Researcher: The target is the siderophore-interacting protein C-terminal domain-containing protein from Actinomycetes: MGSKFRLPDPLPSEFIIFGDTASLSAINSLLDAIGDTPARVWLEWQRESDRDIPVHVSDTVTVTWLERINDGQLLREIAEQITCPPGAFAWVGCDGLTTRSIMQTIRGRHALPKTSIKAQAYWK

The starting nanobody, numbered sequentially along its chain, is: EVKLVESGGGLVQPGGSLRLSCAASGSTFTPLLMGWYRQTPGKQRDLVADIFSSGRTNYGDSVKGRFTISRDNTKNTVYLQMNSLKPEDTAVYYCYGVFKTGSRYWGQGTQVTVSS

The predicted pose of the binder on its target:
Amino acid sequence: MGSKFRLPDPLPSEFIIFGDTASLSAINSLLDAIGDTPARVWLEWQRESDRDIPVHVSDTVTVTWLERINDGQLLREIAEQITCPPGAFAWVGCDGLTTRSIMQTIRGRHALPKTSIKAQAYWK
Amino acid sequence: EVKLVESGGGLVQPGGSLRLSCAASGSTFTPLLMGWYRQTPGKQRDLVADIFSSGRTNYGDSVKGRFTISRDNTKNTVYLQMNSLKPEDTAVYYCYGVFKTGSRYWGQGTQVTVSS
């Protein structure tokens, strides 16, 4: 539909996804749309019960829930340490600071081109 | 199974120093985050200091400049050097660790008492 995020064509070798409860509905829509394409998903939680919210996982999708610590520093450190293979696509939907930081890490440290990154802040 | 083992607590006079240690065992992965919280009776645990495997650190406002956190990733051990101790630093100090899998662990706590 119109002006929203469109899937890459061709599909990437893997999706690398960072989010939280504010972006989880959008992440589930993405996961529904990508078929058997592998995805690694990191989600921040703030209350233990946040982890009960369904994630549309499949055999090719892994999800790691992380506590929000130090204003999102734990998630930002994960983004620095992940392996980012050639042909991956990164989708980032967190708070403003975390989204900018992870986008910068993926472009810089992991050398993923901006055409392979979607970064949008979901809250401040 | 992962365990966090604290040591180094005790009784010290105001203005003195202590060094706490906490070792993480039972995992093949280096913890992403290790650190210390402290708690006095009837209050919530407060951040004292933490350190990421990258070496980045954070400190609670009341301990900045007096406490120094460091870690040895080859031993999965975190250290807290506590200088210029005040009676207000009296608390149970809990080691805290988080792995990249999202798993988190607490130590049993060690008492630090600062009194004349």

Modeller: All structures and binding changes here come from computed predictions, not measurements.

Researcher: Evaluate R56K in CDR2, where Arg56 forms salt bridges with target Glu77 and Glu80: better, worse or equivalent?

Modeller: A worse binder, by prediction. Lys56 rests against target Gln73, and both bridges vanish, as does binder Asn58's hydrogen bond to Gln73. Arginine's broad, longer head probably spans the two acids better.

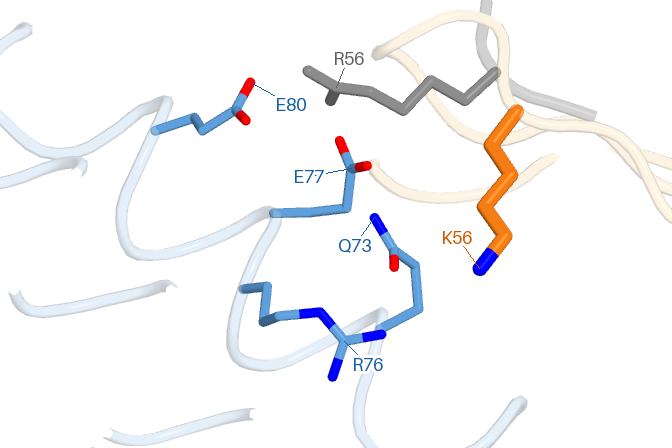
R56K near target Glu77 and Glu80, with the old side chain gray, the new orange and target residues blue. Only one of the repeated predictions is pictured each time, with dashes for its possible hydrogen bonds; the discussion ignores those that don't recur across predictions.

Researcher: Ser54 hydrogen-bonds to target Glu77. Is S54K better, worse or the same?

Modeller: Far worse in the model, with no reliable placement on the target. Nearby acids might seem to invite lysine, but target Arg109 could repel it.

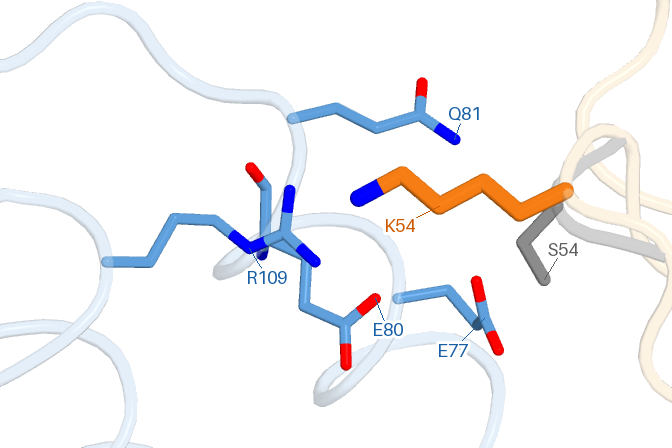
S54K on the earlier pose, near target Glu77, Glu80 and Arg109.

Researcher: What would you expect from F52T? Phe52 lies against target Gln73, Leu74 and Glu77.

Modeller: Expect stronger binding; this becomes the current lead. Thr52 keeps touching Gln73 and Glu77 and hydrogen-bonds to the latter, as binder Ser53 now does too. Binder Leu33 picks up target Leu74. A small hydroxyl side chain probably suits this polar stretch of helix better than a ring.

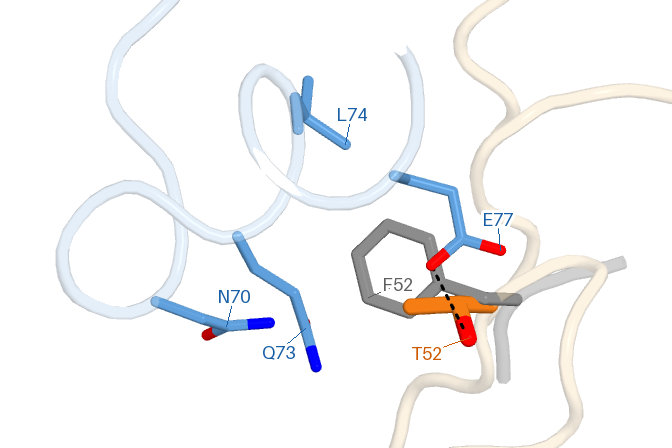
F52T beside target Gln73, Leu74 and Glu77.

Researcher: Does S53N with S54L outperform the current lead? Both serines hydrogen-bond to target Glu77, and Ser53 also to Gln81.

Modeller: Yes, it is predicted to, and both mutations carry forward. Asn53 retains the Gln81 bond, Leu54 lies across Glu77, Glu80 and Gln81, and binder Lys100 gains a bond to Gln81. Leucine may cover those side chains' carbon stems, but neither mutation can be credited separately.

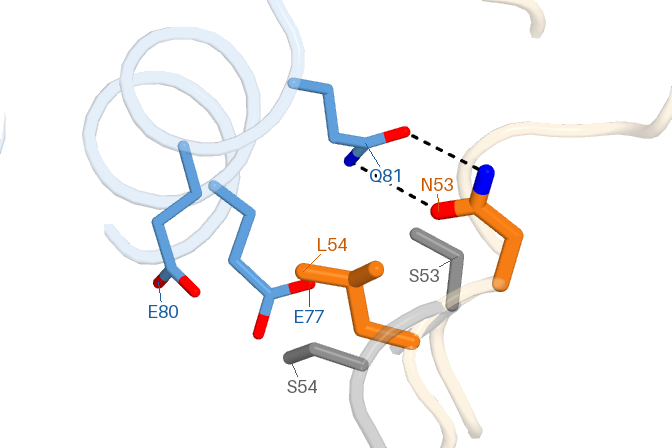
S53N and S54L beside target Glu77, Glu80 and Gln81.

Researcher: Evaluate L32F in CDR1, where Leu32 contacts target Leu74 and Ile78.

Modeller: A far worse predicted binder, with no convincing pose. Phenylalanine is also hydrophobic, so this patch probably selects for shape too.

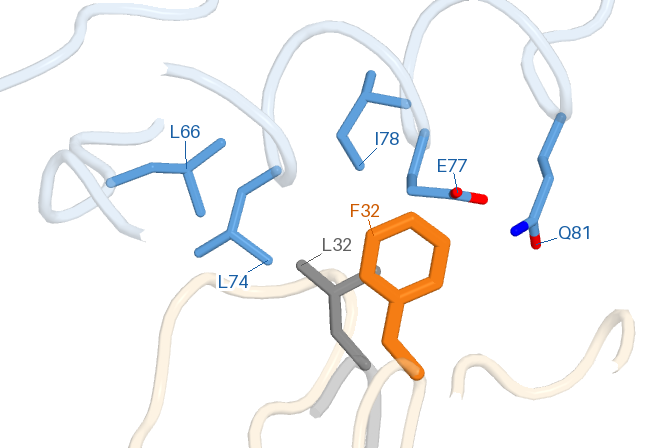
L32F near target Leu74 and Ile78.

Researcher: Gly102 in CDR3 only grazes target Thr64, Trp65 and Leu66. Is G102N better, worse or the same?

Modeller: Far worse, as modelled. Asn102 touches Trp65 and hydrogen-bonds to its backbone, but the nanobody shifts. Binder Leu32 loses target Leu74, Leu54 loses target Glu80, and Tyr96 loses its bond to target Glu67. The new bond apparently costs more than it brings.

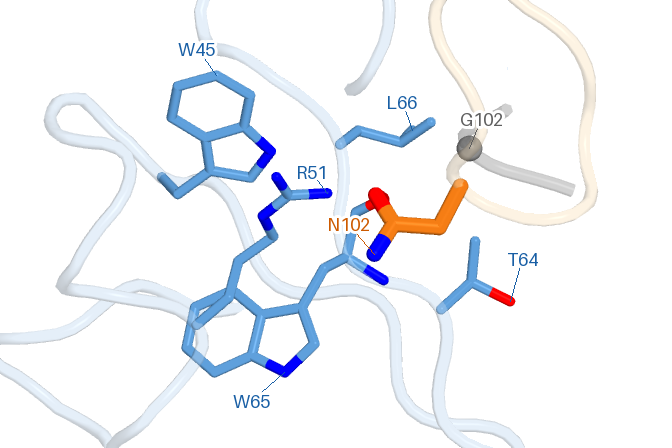
G102N beside target Thr64, Trp65 and Leu66.

Researcher: Asn58 touches target Asn70 and hydrogen-bonds to Gln73. What would you expect from N58Y?

Modeller: Expect much weaker binding. Tyr58 still touches Asn70 but loses the bond, probably because its hydroxyl sits too far out to replace the short amide.

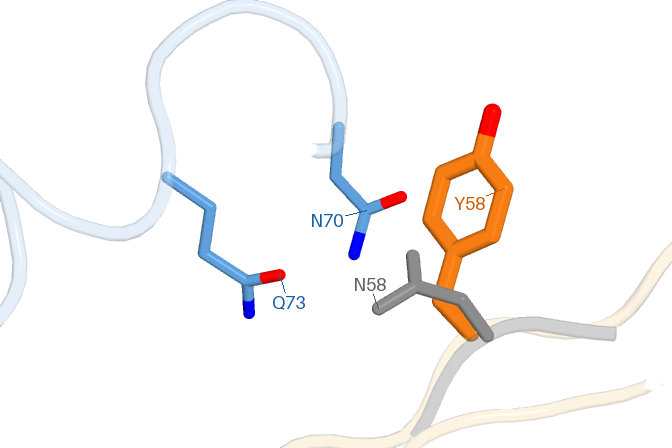
N58Y beside target Asn70 and Gln73.

Researcher: Does N53D outperform the current lead? Asn53 hydrogen-bonds to target Gln81.

Modeller: No, it is predicted to underperform. The nanobody docks differently, with Asp53 against target Trp123 and bonded to the Lys124 backbone. Target Glu77 and Glu80 may repel an acid at the original site.

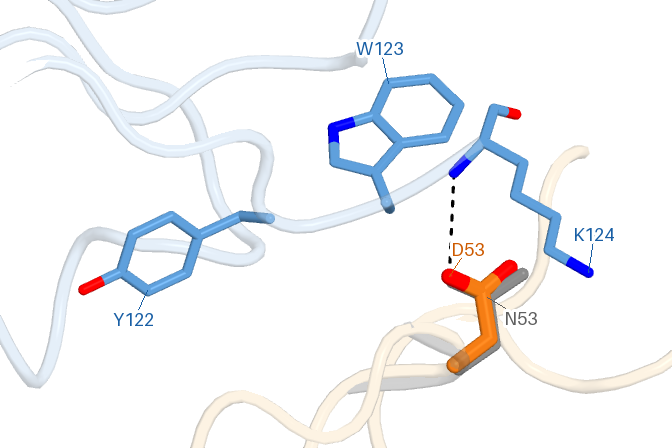
N53D near target Trp123 and Lys124, with the old binder laid onto the new pose.

Researcher: Evaluate L33D, given that Leu33 rests on target Leu74.

Modeller: A far worse binder in the prediction, with no dependable pose. Burying a charge against leucine is likely costly.

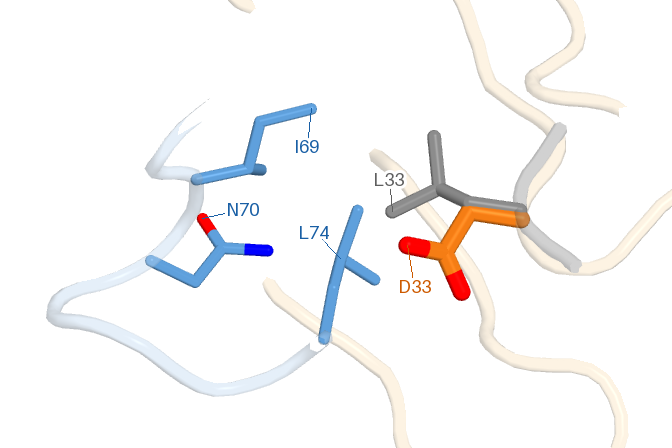
L33D on the earlier pose, near target Ile69 and Leu74.

Researcher: Is L32E with L33Q better, worse or the same? Both leucines touch target Leu74, and Leu32 also Ile78.

Modeller: Predicted to be far worse, and the placement is uncertain. The pair probably strips away the hydrophobic cover, though this step cannot divide the blame.

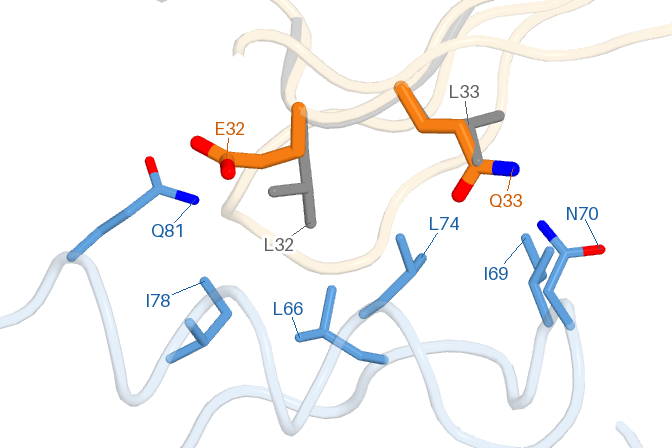
L32E and L33Q on the earlier pose, near target Leu74 and Ile78.

Researcher: What would you expect from R104F? Arg104 in CDR3 lies on target Trp45 and forms salt bridges with Glu48 and Glu67, close to Arg51.

Modeller: Expect much weaker binding, with no credible pose. A ring might stack on tryptophan but cannot pair with the acids, which seems to outweigh any relief from repulsion by Arg51.

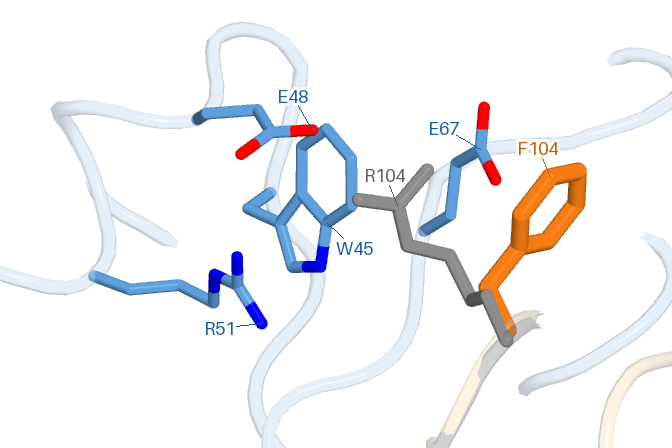
R104F on the earlier pose, near target Trp45, Glu48, Arg51 and Glu67.

Researcher: Does L32Q, replacing the leucine on target Leu74 and Ile78, outperform the current lead?

Modeller: No, it underperforms in the model. The nanobody relocates, putting Gln32 against target Trp123. A polar amide presumably holds the original patch poorly.

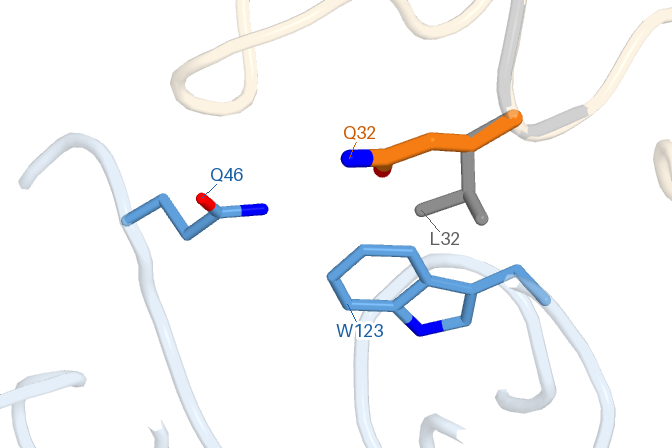
L32Q near target Gln46 and Trp123, with the old binder laid onto the new pose.

Researcher: Evaluate L33G with Y96L. Leu33 contacts target Leu74, and Tyr96 hydrogen-bonds to target Glu67.

Modeller: A far worse predicted binder, lacking a trustworthy pose. Glycine offers no side chain to pack and leucine no hydroxyl to bond; either loss could be responsible.

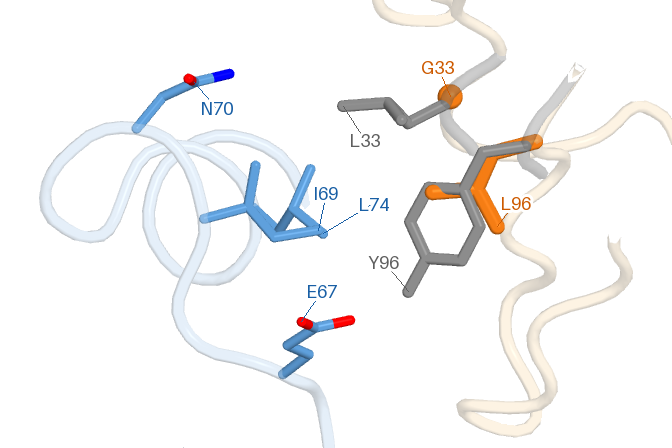
L33G and Y96L on the earlier pose, near target Glu67 and Leu74.

Researcher: Is L33Q alone, changing that contact with target Leu74, better, worse or the same?

Modeller: Far worse by prediction, again without a clear pose. Even an uncharged polar residue does poorly, suggesting this position needs hydrophobic packing.

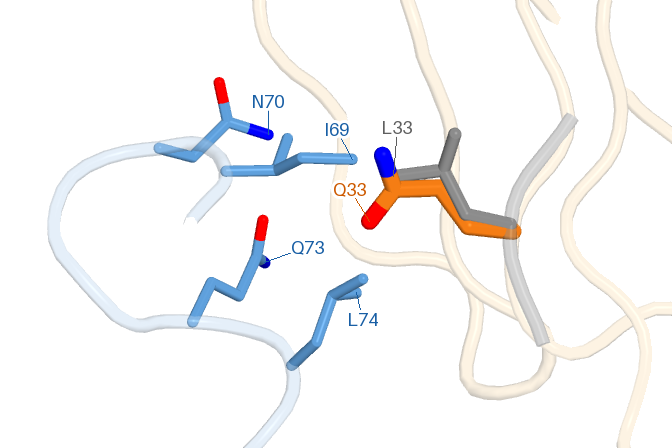
L33Q on the earlier pose, near target Ile69 and Leu74.

Researcher: Lys100 lies on target Ile78 and hydrogen-bonds to Gln81. What would you expect from K100R?

Modeller: Expect roughly unchanged binding, so lysine stays. Arg100 only brushes target Trp42, Thr64, Leu66 and Ile78, hinting that the Gln81 bond is dispensable here.

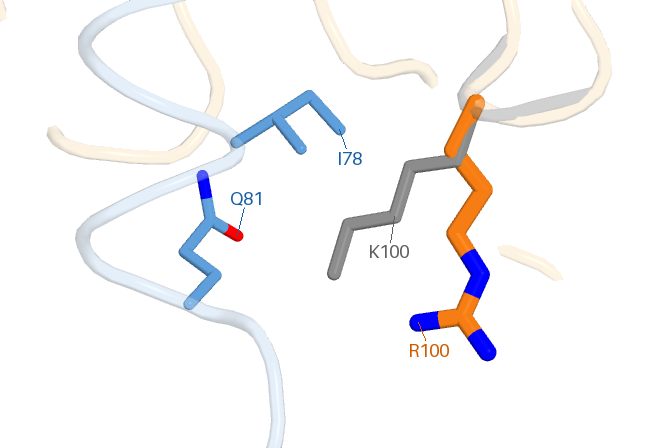
K100R near target Ile78 and Gln81.

Researcher: Does L54W with N58V outperform the current lead? Leu54 covers target Glu77, Glu80 and Gln81, while Asn58 touches Asn70 and bonds to Gln73.

Modeller: No, it is predicted to fall far short, with no reliable docking. Tryptophan may crowd the helix and valine cannot make the side-chain bond, but their effects are not separated.

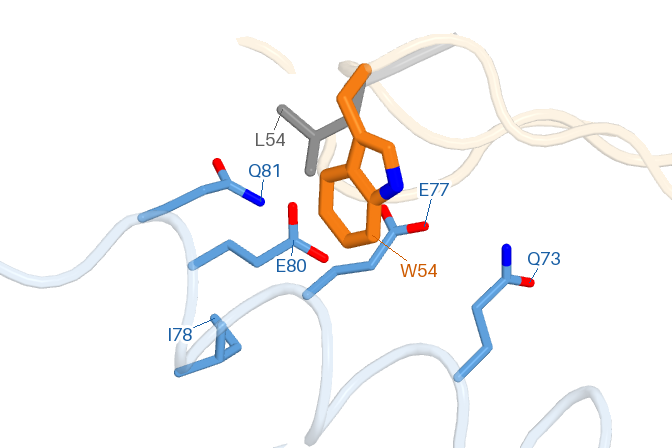
L54W on the earlier pose, near target Glu77, Glu80 and Gln81.

Researcher: Evaluate L32H, at the contact with target Leu74 and Ile78.

Modeller: A far worse binder, as computed. The pose changes, and His32 meets target Trp123. Together with phenylalanine and glutamine, this suggests the original patch prefers a branched aliphatic side chain.

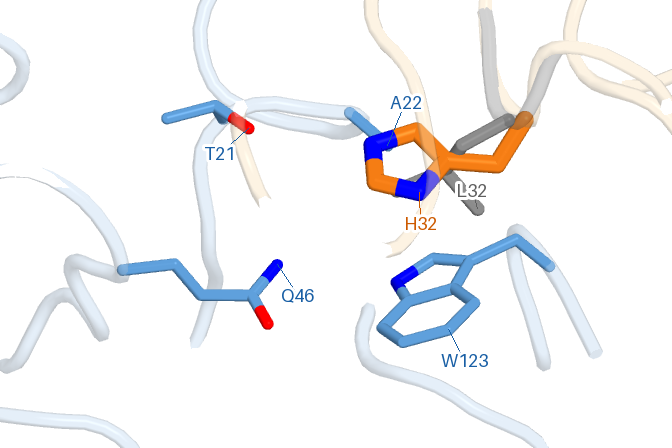
L32H near target Gln46 and Trp123, with the old binder laid onto the new pose.

Researcher: Is L33D with D50G better, worse or the same? Leu33 touches target Leu74, and Asp50 hydrogen-bonds to target Asn70.

Modeller: Far worse in the model, with no persuasive pose. L33D alone fared similarly, so this says little about Asp50.

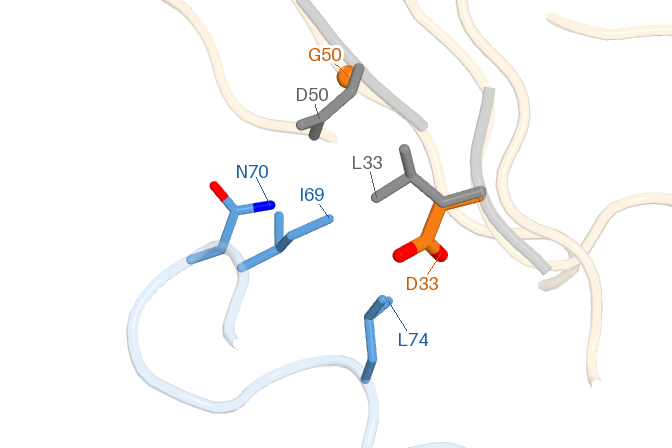
L33D and D50G on the earlier pose, near target Asn70 and Leu74.

Researcher: Which design is best overall?

Modeller: The one carrying F52T, S53N and S54L. It is predicted to bind far better than the start, with a confidently modelled interface: EVKLVESGGGLVQPGGSLRLSCAASGSTFTPLLMGWYRQTPGKQRDLVADITNLGRTNYGDSVKGRFTISRDNTKNTVYLQMNSLKPEDTAVYYCYGVFKTGSRYWGQGTQVTVSS

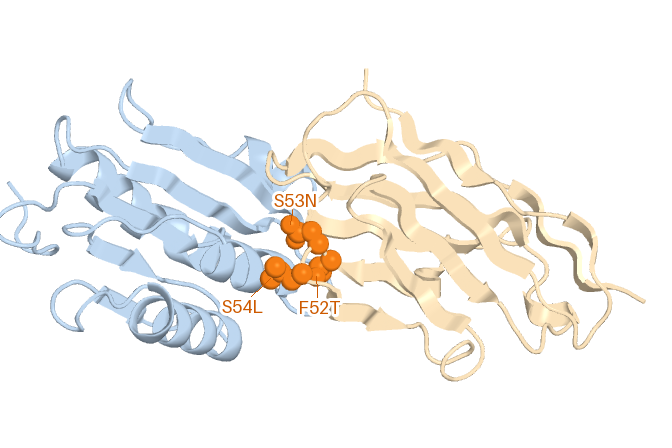
The final complex, with the target pale blue, the binder pale orange and the changed side chains as orange spheres.

Researcher: What does this target want from a binder?

Modeller: The predictions favor leucines at binder positions 32 and 33, covering target Leu74 and Ile78. Along the polar part of that helix, they favor a small hydroxyl at 52 for target Glu77, a neutral amide at 53 paired with leucine at 54 around Gln81, and a short amide at 58 for Gln73. Arginines suit both acidic pairs: binder Arg56 for target Glu77 and Glu80, and binder Arg104 for target Glu48 and Glu67. Binder Asp50 and Tyr96 supply hydrogen bonds, though neither is changed alone, and position 100 accepts lysine or arginine.

They disfavor polar residues at 32 or 33, rings at 32, 58 or 104, an acid at 53, lysine at 54 or 56, and asparagine in place of Gly102. A new contact seems worthwhile only if the rest of the interface stays seated.